User: A tyrosine sits on a strand of the gliding motility lipoprotein GldH from Bacteroidota, at the site where this 64-residue minibinder is modelled. How do the two fit together?

Target: MRIYSFLCLSLFSILMISCQTNDVFNGMEKIPNAKWNNNHQVTFQTFIQDTLVPLDVYVQLRNNQYYPYSNIYLFLTTISPDRTTYRDTLECILASPEGQWLGKRTGTVFESRFLIKHNVLFARSGPYVFKISHGMRESEITGIIGVGFRISKPKTN

Starting binder: MKPFDLRYVKAEDDEFDDFREFLEERLKTADEKTKERIRKLLEILDEVEKKGEALYVYGLDDIV

Predicted structure:
């Protein structure tokens, strides 16, 4: 009886581990010392195989309380497998007009996720490269702790 | 295929209808594997148009 109980617990744990997510890619890069120079392109690479599934693309940001602005401008560069290059300019709102951080608080860090493109088809199968740099007036900004990139299937309501 | 390497096509734009027409014309001459891919893409266009949304496309040539 106890041997079967251990086997059942192990089976249950395996089933819990196999939970599916909608993520095709989810990556996060730490910004050393929360000092981000505009020549630092945070770079993500993933192989995209399924070309007939509309996907959602997100940028993720982690800031501390010392980030001095309510927003941030980002440049996203997308390099497709054929080396065609696409550039986008993004404005990400990090704080309310009243100065309240909008990100989810985790300790001393505020985490935000921004849907930047809805219904994306990556028609060319293969390796894609995504590069993110800031477009603020200052060459080096302080208070951004992490920069992330996420590709997922669209959420259903 | 440069004229149809679309990056962003709103359901309300002429380019959306041009893209649909291109796919429908290509369907006449494509092999069966490519026809299946085109039919799936036309279904996606129908859903995008129904919702009044838009579609981003990177690298169309691999579809058709």
């Amino acid at each position: 009886m106890r041997i079967y109980s251990f086997l059942c617990l192990s089976l249950f744990s395996i089933l819990m581990i196999s939970c599916q997510t909608n993520d095709v890619f989810n990556g996060m890069e730490k910004i050393p010392n929360a000092k981000w120079n505009n020549n630092h392109q945070v770079t993500f690479q993933t192989f995209i195989q399924d070309t007939l599934v509309p996907l959602d693309v997100y940028v993720q940001l982690r800031n501390n309380q010392y980030y001095p602005y309510s927003n941030i401008y980002l440049f996203l560069t997308t390099i497709s497998p054929d080396r065609t290059t696409y550039r986008d300019t993004l404005e990400c709102i990090l704080a309310s007009p009243e100065g309240q951080w909008l990100g989810k608080r985790t300790g001393t860090v505020f985490e935000s996720r921004f849907l930047i493109k809805h219904n994306v088809l990556f028609a060319r199968s293969g390796p894609y490269v995504f590069k993110i740099s800031h477009g603020m007036r200052e060459s080096e900004i302080t208070g951004i702790i992490g920069v992330g990139f996420r590709i997922s299937k669209p959420k259903t309501n | 295929m440069k004229p149809f390497d679309l990056r962003y096509v709103k359901a309300e734009d002429d380019e959306f209808d041009d893209f649909r027409e291109f796919l429908e014309e290509r369907l006449k001459t494509a092999d069966e594997k490519t026809k299946e891919r085109i039919r799936k893409l036309l279904e996606i266009l129908d859903e995008v148009e129904k919702k009044g949304e838009a579609l981003y496309v990177y690298g169309l040539d691999d579809i058709v």

Reply: That tyrosine is target Tyr86, and binder Tyr58 rests against it. The binder's second strand pairs with the target backbone at Asn119, Leu121 and Ala123, while its second helix covers target Leu52, Pro54 and Leu121. All structures and outcomes here are computed, not measured, and real binding may differ.

User: Binder Ile44 covers those three nonpolar residues, Asp61 grazes target Arg124, and Asp62 forms a salt bridge with it. Should I expect I44K, D61M and D62E to leave binding intact, or change it?

Reply: Change it, much for the worse, in the prediction. No reliable pose emerges, but burying a charged lysine in a nonpolar patch is a plausible cause.

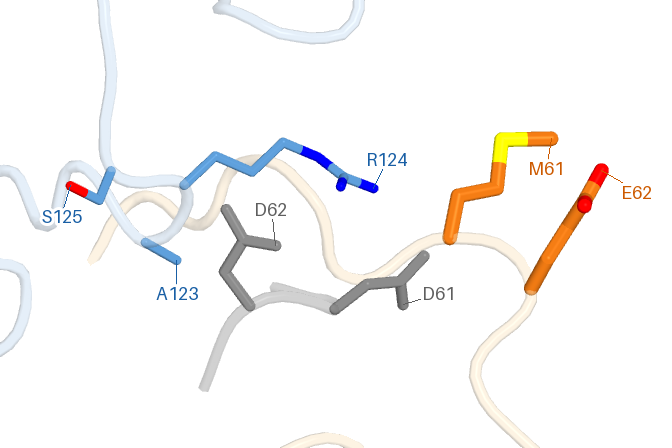
D62E and D61M laid onto the earlier pose near target Ala123 and Arg124, with old side chains gray, new ones orange and target residues blue. Only one of the repeated predictions is pictured each time, with dashes for its possible hydrogen bonds; the text counts only contacts that most of the models share.

User: Binder Val48, in the second helix, skims target Asn119, and loop residue Asp62 lies against target Ala123 and Arg124. What's the verdict on V48T with D62Y?

Reply: Favourable: predicted binding improves greatly, and this becomes the working design. Thr48 still only skims, and Tyr62 keeps both neighbours without the salt bridge. Target Tyr86 gains contact with binder Tyr8 and trades packing against Arg7 for a backbone hydrogen bond. Position 62 may prefer being uncharged, though neither mutation is isolated.

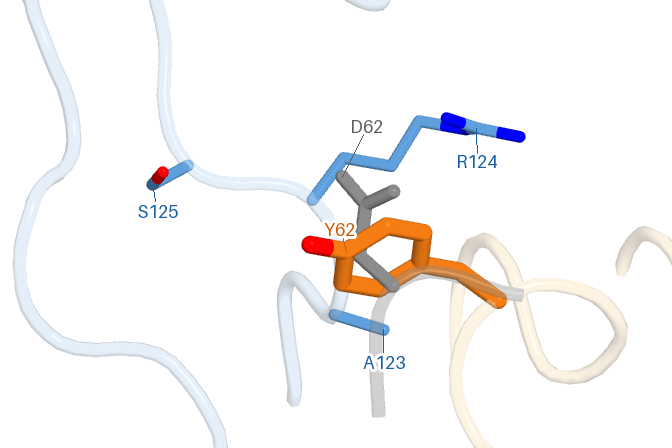
D62Y beside target Ala123 and Arg124.

User: Binder Tyr8, on the first strand, touches target Tyr86, and loop residue Glu53 hydrogen-bonds to target His118 and Asn119. Rate Y8R with E53M.

Reply: Very harmful, most likely. Arg8 forms a salt bridge with target Asp88 but approaches the like-charged Lys117, and Met53 loses the hydrogen bonds. Either drawback could contribute.

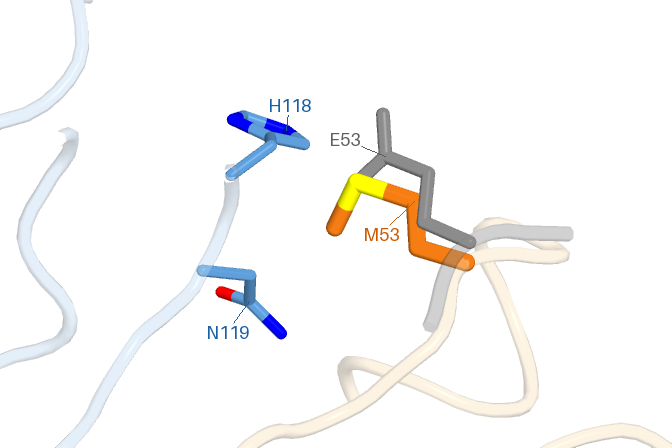
E53M beside target His118 and Asn119.

User: Binder Lys40 leans on target Leu52, and Ala54, next to Glu53, makes a backbone hydrogen bond to target Asn119. Would a K40M, E53R, A54S variant bind more weakly than the working design, or more strongly?

Reply: Far more weakly, by prediction. Met40 and Ser54 preserve their contacts, so suspicion falls on Arg53, which reverses the charge and drops the hydrogen bonds to target His118 and Asn119.

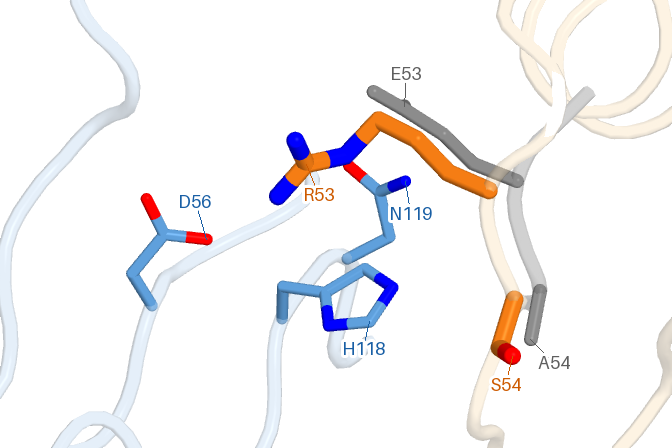
E53R and A54S near target Asp56, His118 and Asn119.

User: In the binder's second helix, Arg37 touches target Leu52 and Leu41 brushes target Leu121. Is the binder improved by R37L and L41N, with E53D shortening the hydrogen-bonding glutamate?

Reply: It appears not; predicted binding worsens sharply, with no dependable pose. Asparagine may be too polar for the leucine patch, and aspartate too short for Glu53's bonds.

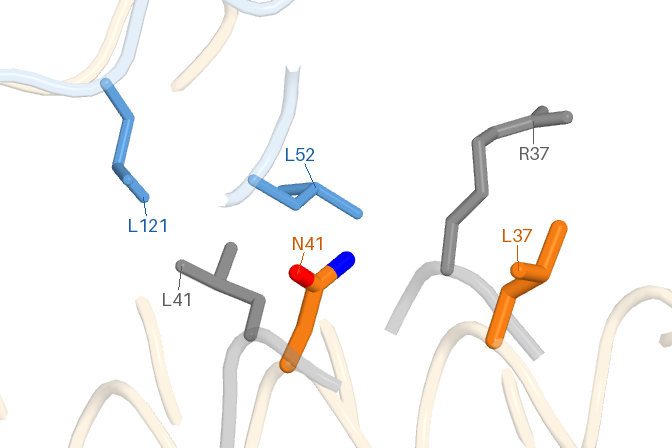
R37L and L41N laid onto the earlier pose near target Leu52 and Leu121.

User: Binder Tyr62 lies against target Ala123 and Arg124. Should I expect Y62A to change binding?

Reply: Yes, for the better, according to the prediction, and Ala62 joins the working design. Alanine touches the same target residues, suggesting that the ring is unnecessary and a small nonpolar side chain fits more easily.

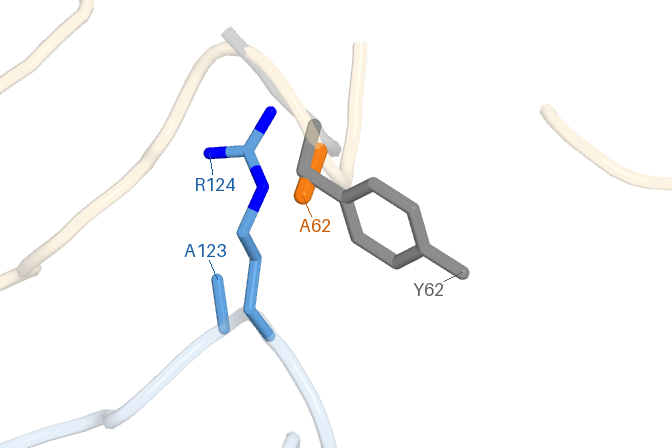
Y62A beside target Ala123 and Arg124.

User: Binder Phe22, in the first helix, has no lasting target contact, Ala54 bonds to target Asn119, and Ala62 meets target Ala123 and Arg124. What's the verdict on F22M, A54P and A62D?

Reply: Unfavourable, with much weaker predicted binding. Pro54 keeps the backbone bond, but Asp62 comes away from the target and binder Ile63 leaves target Leu52. That fits a dislike of charge at 62, though the other mutations could also disturb the fold.

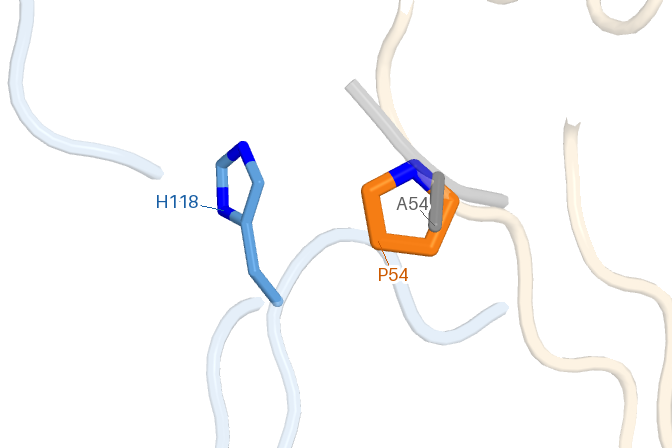
A54P near target His118.

User: Binder Tyr58 contacts target Tyr86, Val120 and Phe122 and hydrogen-bonds to Lys117, while binder Leu60 just reaches target Ala123. Rate Y58I with L60F.

Reply: Harmful, most likely. Ile58 retains the packing and strand pairing but lacks a hydroxyl for target Lys117, and Phe60 finds no stable contact. Either loss might matter.

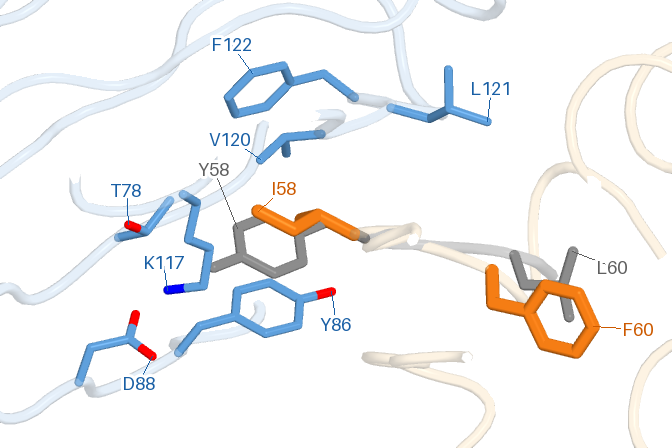
Y58I and L60F with target Tyr86, Lys117, Val120 and Phe122.

User: Binder Leu41 only brushes target Leu121, whereas Tyr58 nestles among target Tyr86, Val120 and Phe122. Describe how the L41V, Y58A variant binds compared with the working design.

Reply: It is predicted to bind more weakly. Val41 engages target Leu52 and Leu121, and Ala58 keeps the strand pairing, but it no longer reaches target Lys117, Val120 or Phe122. A methyl group probably fills too little of that space.

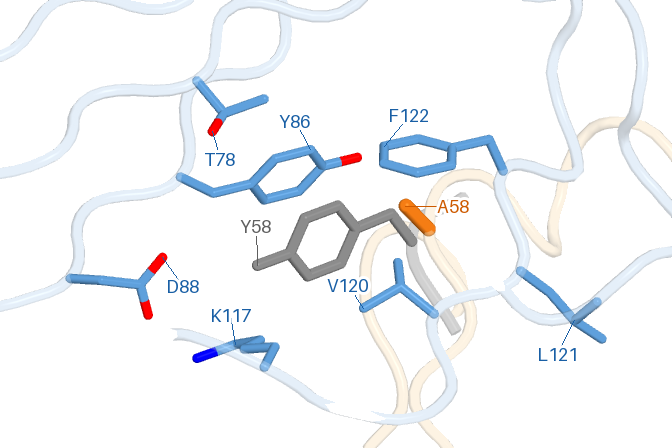
Y58A among target Tyr86, Val120 and Phe122.

User: Binder Tyr8 and Tyr58 both touch target Tyr86, and Arg37 touches target Leu52. Would Y8W, R37A and Y58A make binding weaker or stronger?

Reply: Much weaker is the expectation, and the binder has no settled placement. Trimming side chains on both helix and strand may remove too much support, while tryptophan's part is unclear.

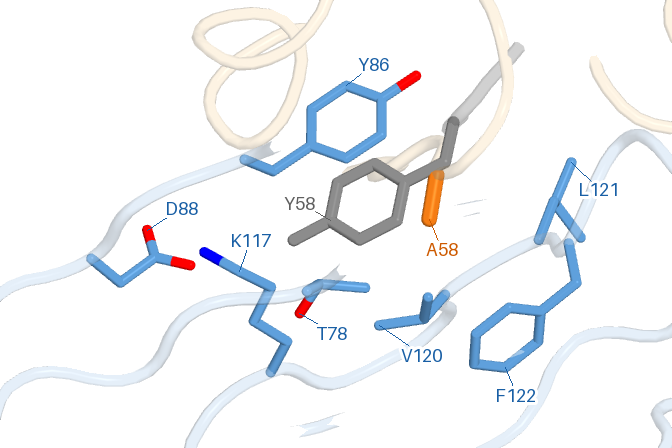
Y58A with target Tyr86, Lys117 and Phe122.

User: Binder Tyr56, on the pairing strand, lies across target Lys117, His118 and Val120, while binder Lys51 has no regular target partner. Is the binder improved by K51A with Y56M?

Reply: It appears not; modelled binding is far worse. Met56 keeps the backbone pairing but loses target His118, the pose shifts, and binder Tyr8 leaves target Tyr86. The tyrosine's particular shape may help seat the binder.

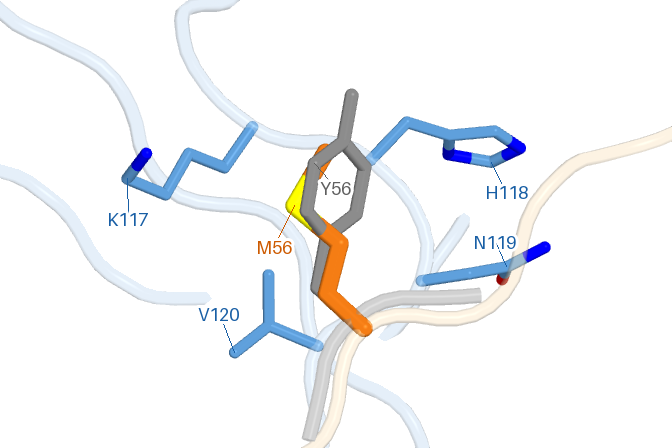
Y56M beside target Lys117, His118 and Val120.

User: Binder Ala11 sits off the interface, while Tyr58 pairs its backbone with target Leu121 and Ala123. Should I expect A11I with Y58P to leave binding intact?

Reply: No, expect a large change for the worse. Pro58 touches target Tyr86 and Ala123, but its backbone bonds vanish. Proline has no amide hydrogen to donate and fits strands poorly, which likely explains the loss.

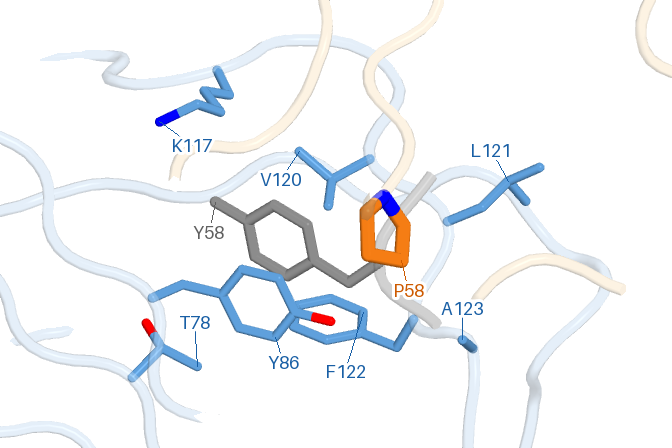
Y58P near target Tyr86, Leu121 and Ala123.

User: Binder Gly59, just past the strand, makes a backbone hydrogen bond to target Tyr86. What's the verdict on G59F?

Reply: Unfavourable, with weaker computed binding. Phe59 reaches target Ser80, Arg124 and Tyr128, but target Tyr86 loses its links to binder positions 7, 8 and 59. The added bulk seems to displace more useful contacts than it creates.

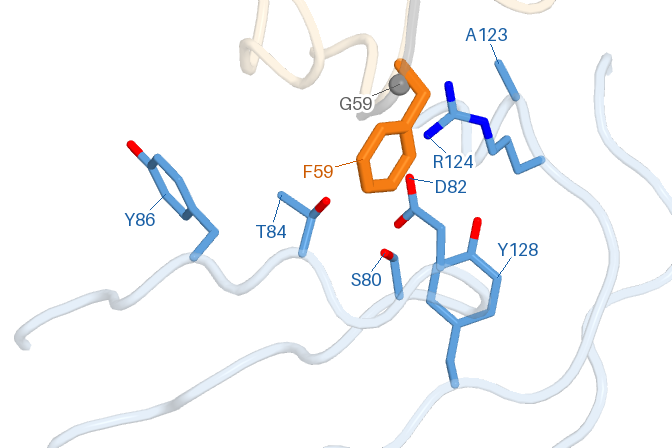
G59F among target Ser80, Tyr86, Arg124 and Tyr128.

User: Binder Arg37 rests on target Leu52, and Thr48 skims target Asn119. Rate R37N with T48A.

Reply: Neutral, most likely, so the working design stays as it is. Asn37 and Ala48 make much the same contacts, suggesting that neither the arginine's charge nor the threonine's hydroxyl is essential.

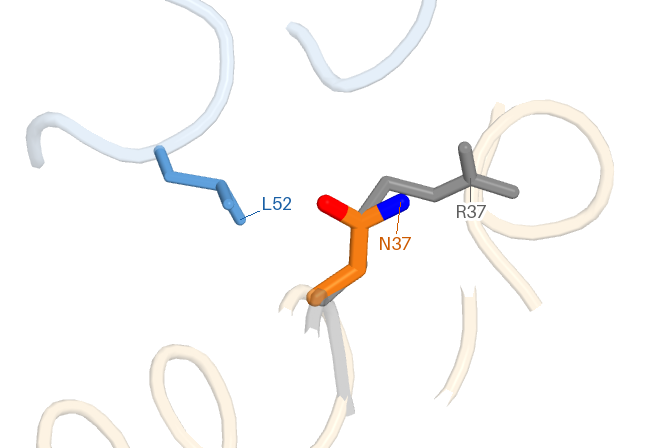
R37N beside target Leu52.

User: Binder Thr48 is near target Asn119, strand residue Leu55 contacts target Asn119 and Leu121, and binder Val57 also meets Leu121. Describe how the T48D, L55M, V57T variant compares with the working design.

Reply: It is expected to bind far more weakly. There is no trustworthy pose to interpret, though a more polar covering for target Leu121 could be at fault.

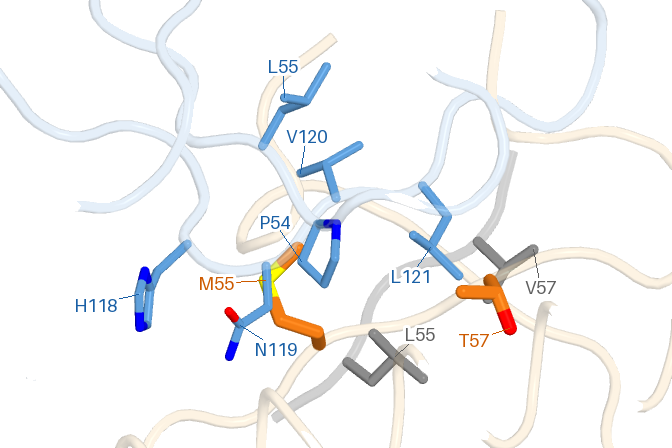
L55M and V57T laid onto the earlier pose near target Asn119 and Leu121.

User: Binder Leu41 brushes target Leu121, Tyr58 pairs with the target strand, and Asp61 forms a salt bridge with target Arg124 near Asp82. Would L41F, Y58P and D61T weaken or strengthen binding?

Reply: Weaken it greatly, by prediction, leaving no convincing pose. Proline again probably interrupts the pairing, and removing the salt bridge may add to the cost.

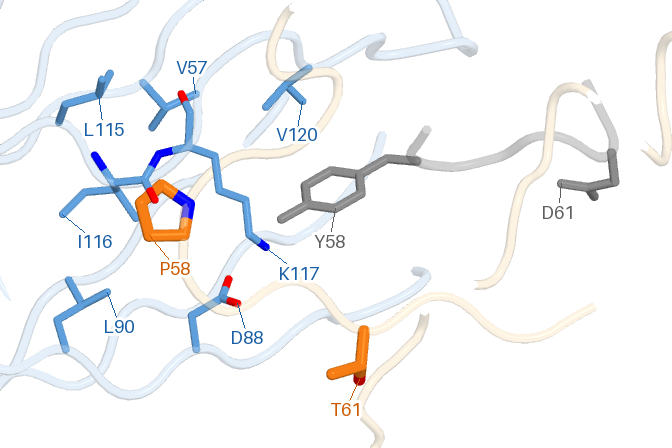
Y58P and D61T laid onto the earlier pose, with target Asp88, Lys117 and Val120.

User: In the binder's last loop, Leu60 grazes target Ala123, and Ala62 sits against target Ala123 and Arg124. Is the binder improved by L60I with A62N?

Reply: It appears not; predicted binding falls steeply. Ile60 still only grazes, and Asn62 adds a hydrogen bond to the backbone of target Ala123, but binder Ile63 loses target Leu52 and binder Tyr56 loses target His118. The new bond may not repay those losses and the cost of shedding water from an amide.

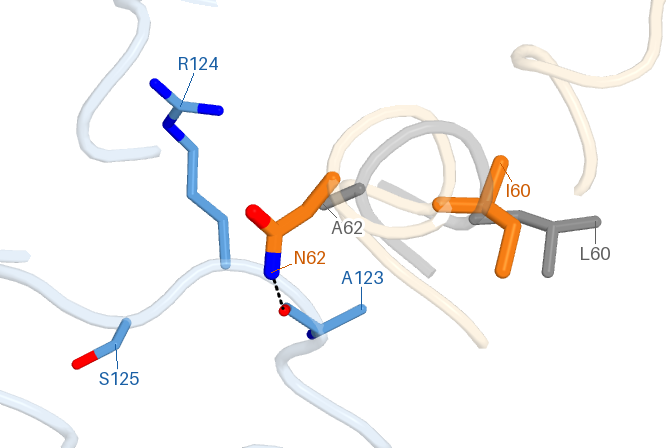
A62N and L60I near target Ala123 and Arg124.

User: Binder Tyr56 spans target Lys117, His118 and Val120, and binder Ile63 bridges target Leu52 and Ala123. Should I expect Y56W with I63T to change binding?

Reply: Yes, the predicted change is much for the worse. Trp56 misses target His118, Thr63 holds no lasting contact, and binder Arg7 and Tyr8 lose their links to target Tyr86. An oversized ring, a lost nonpolar anchor or both could be responsible.

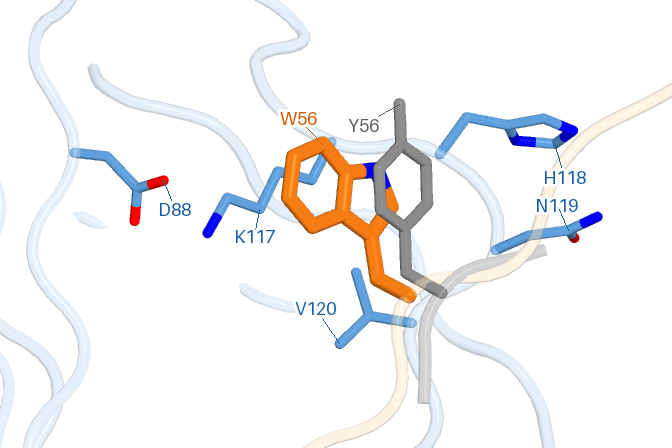
Y56W beside target Lys117, His118 and Val120.

User: Binder Arg7 touches target Thr84 and bonds to Tyr86, binder Ala11 is off the interface, and binder Tyr58 contacts target Tyr86, Lys117, Val120 and Phe122. What's the verdict on R7K, A11I and Y58L?

Reply: Favourable: predicted binding improves, and all three enter the working design. Lys7 adds a salt bridge to target Asp82, despite nearing Arg124, and Ile11 stays off the interface. Leu58 keeps the strand pairing and target Tyr86 and Phe122 but gives up Val120 and Lys117, the latter now touched by binder Tyr8. The salt bridge may drive the gain, or leucine may fit better than isoleucine, but no variant separates these effects.

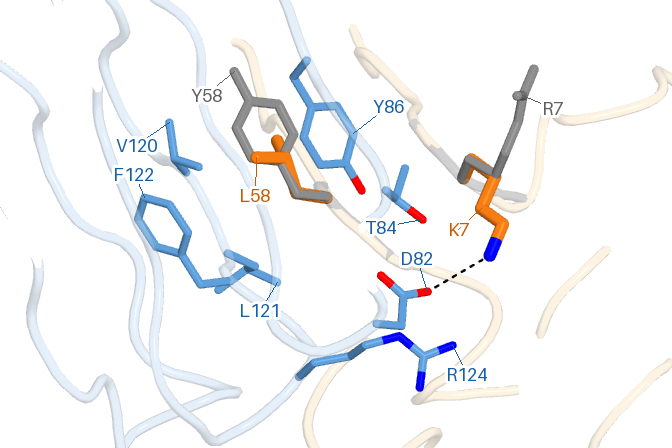
Y58L and R7K with target Asp82, Tyr86, Phe122 and Arg124.

User: Which design comes out best overall?

Reply: The one carrying R7K, A11I, V48T, Y58L and D62A. It has a confidently modelled interface and is predicted to bind far better than the start.

Final binder: MKPFDLKYVKIEDDEFDDFREFLEERLKTADEKTKERIRKLLEILDETEKKGEALYVLGLDAIV

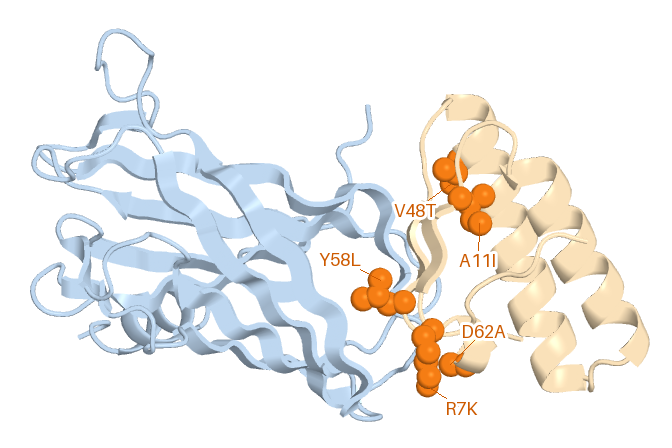
The final complex, with the target pale blue, the binder pale orange and side chains that differ from the start as orange spheres.

User: What does this target want from a binder?

Reply: The predictions favour an unbroken strand whose positions 56 and 58 pair with target Asn119, Leu121 and Ala123. They prefer tyrosine at 56 and a substantial side chain, leucine or tyrosine, at 58 against target Tyr86 and Phe122. Binder Lys7, Tyr8 and Gly59 also engage Tyr86, with the lysine reaching target Asp82.

Nonpolar binder residues Ile44, Leu55, Val57 and Ile63 cover the patch around target Leu52 and Leu121. Glutamate at binder position 53 suits target His118 and Asn119, and alanine at 62 suits target Ala123 and Arg124.

The predictions disfavour proline or alanine at 58, bulk at 59, replacing Glu53, acids or asparagine at 62, and polar substitutes for the nonpolar anchors. Only Y62A and G59F are tested alone, so the other preferences are inferences from combined mutations.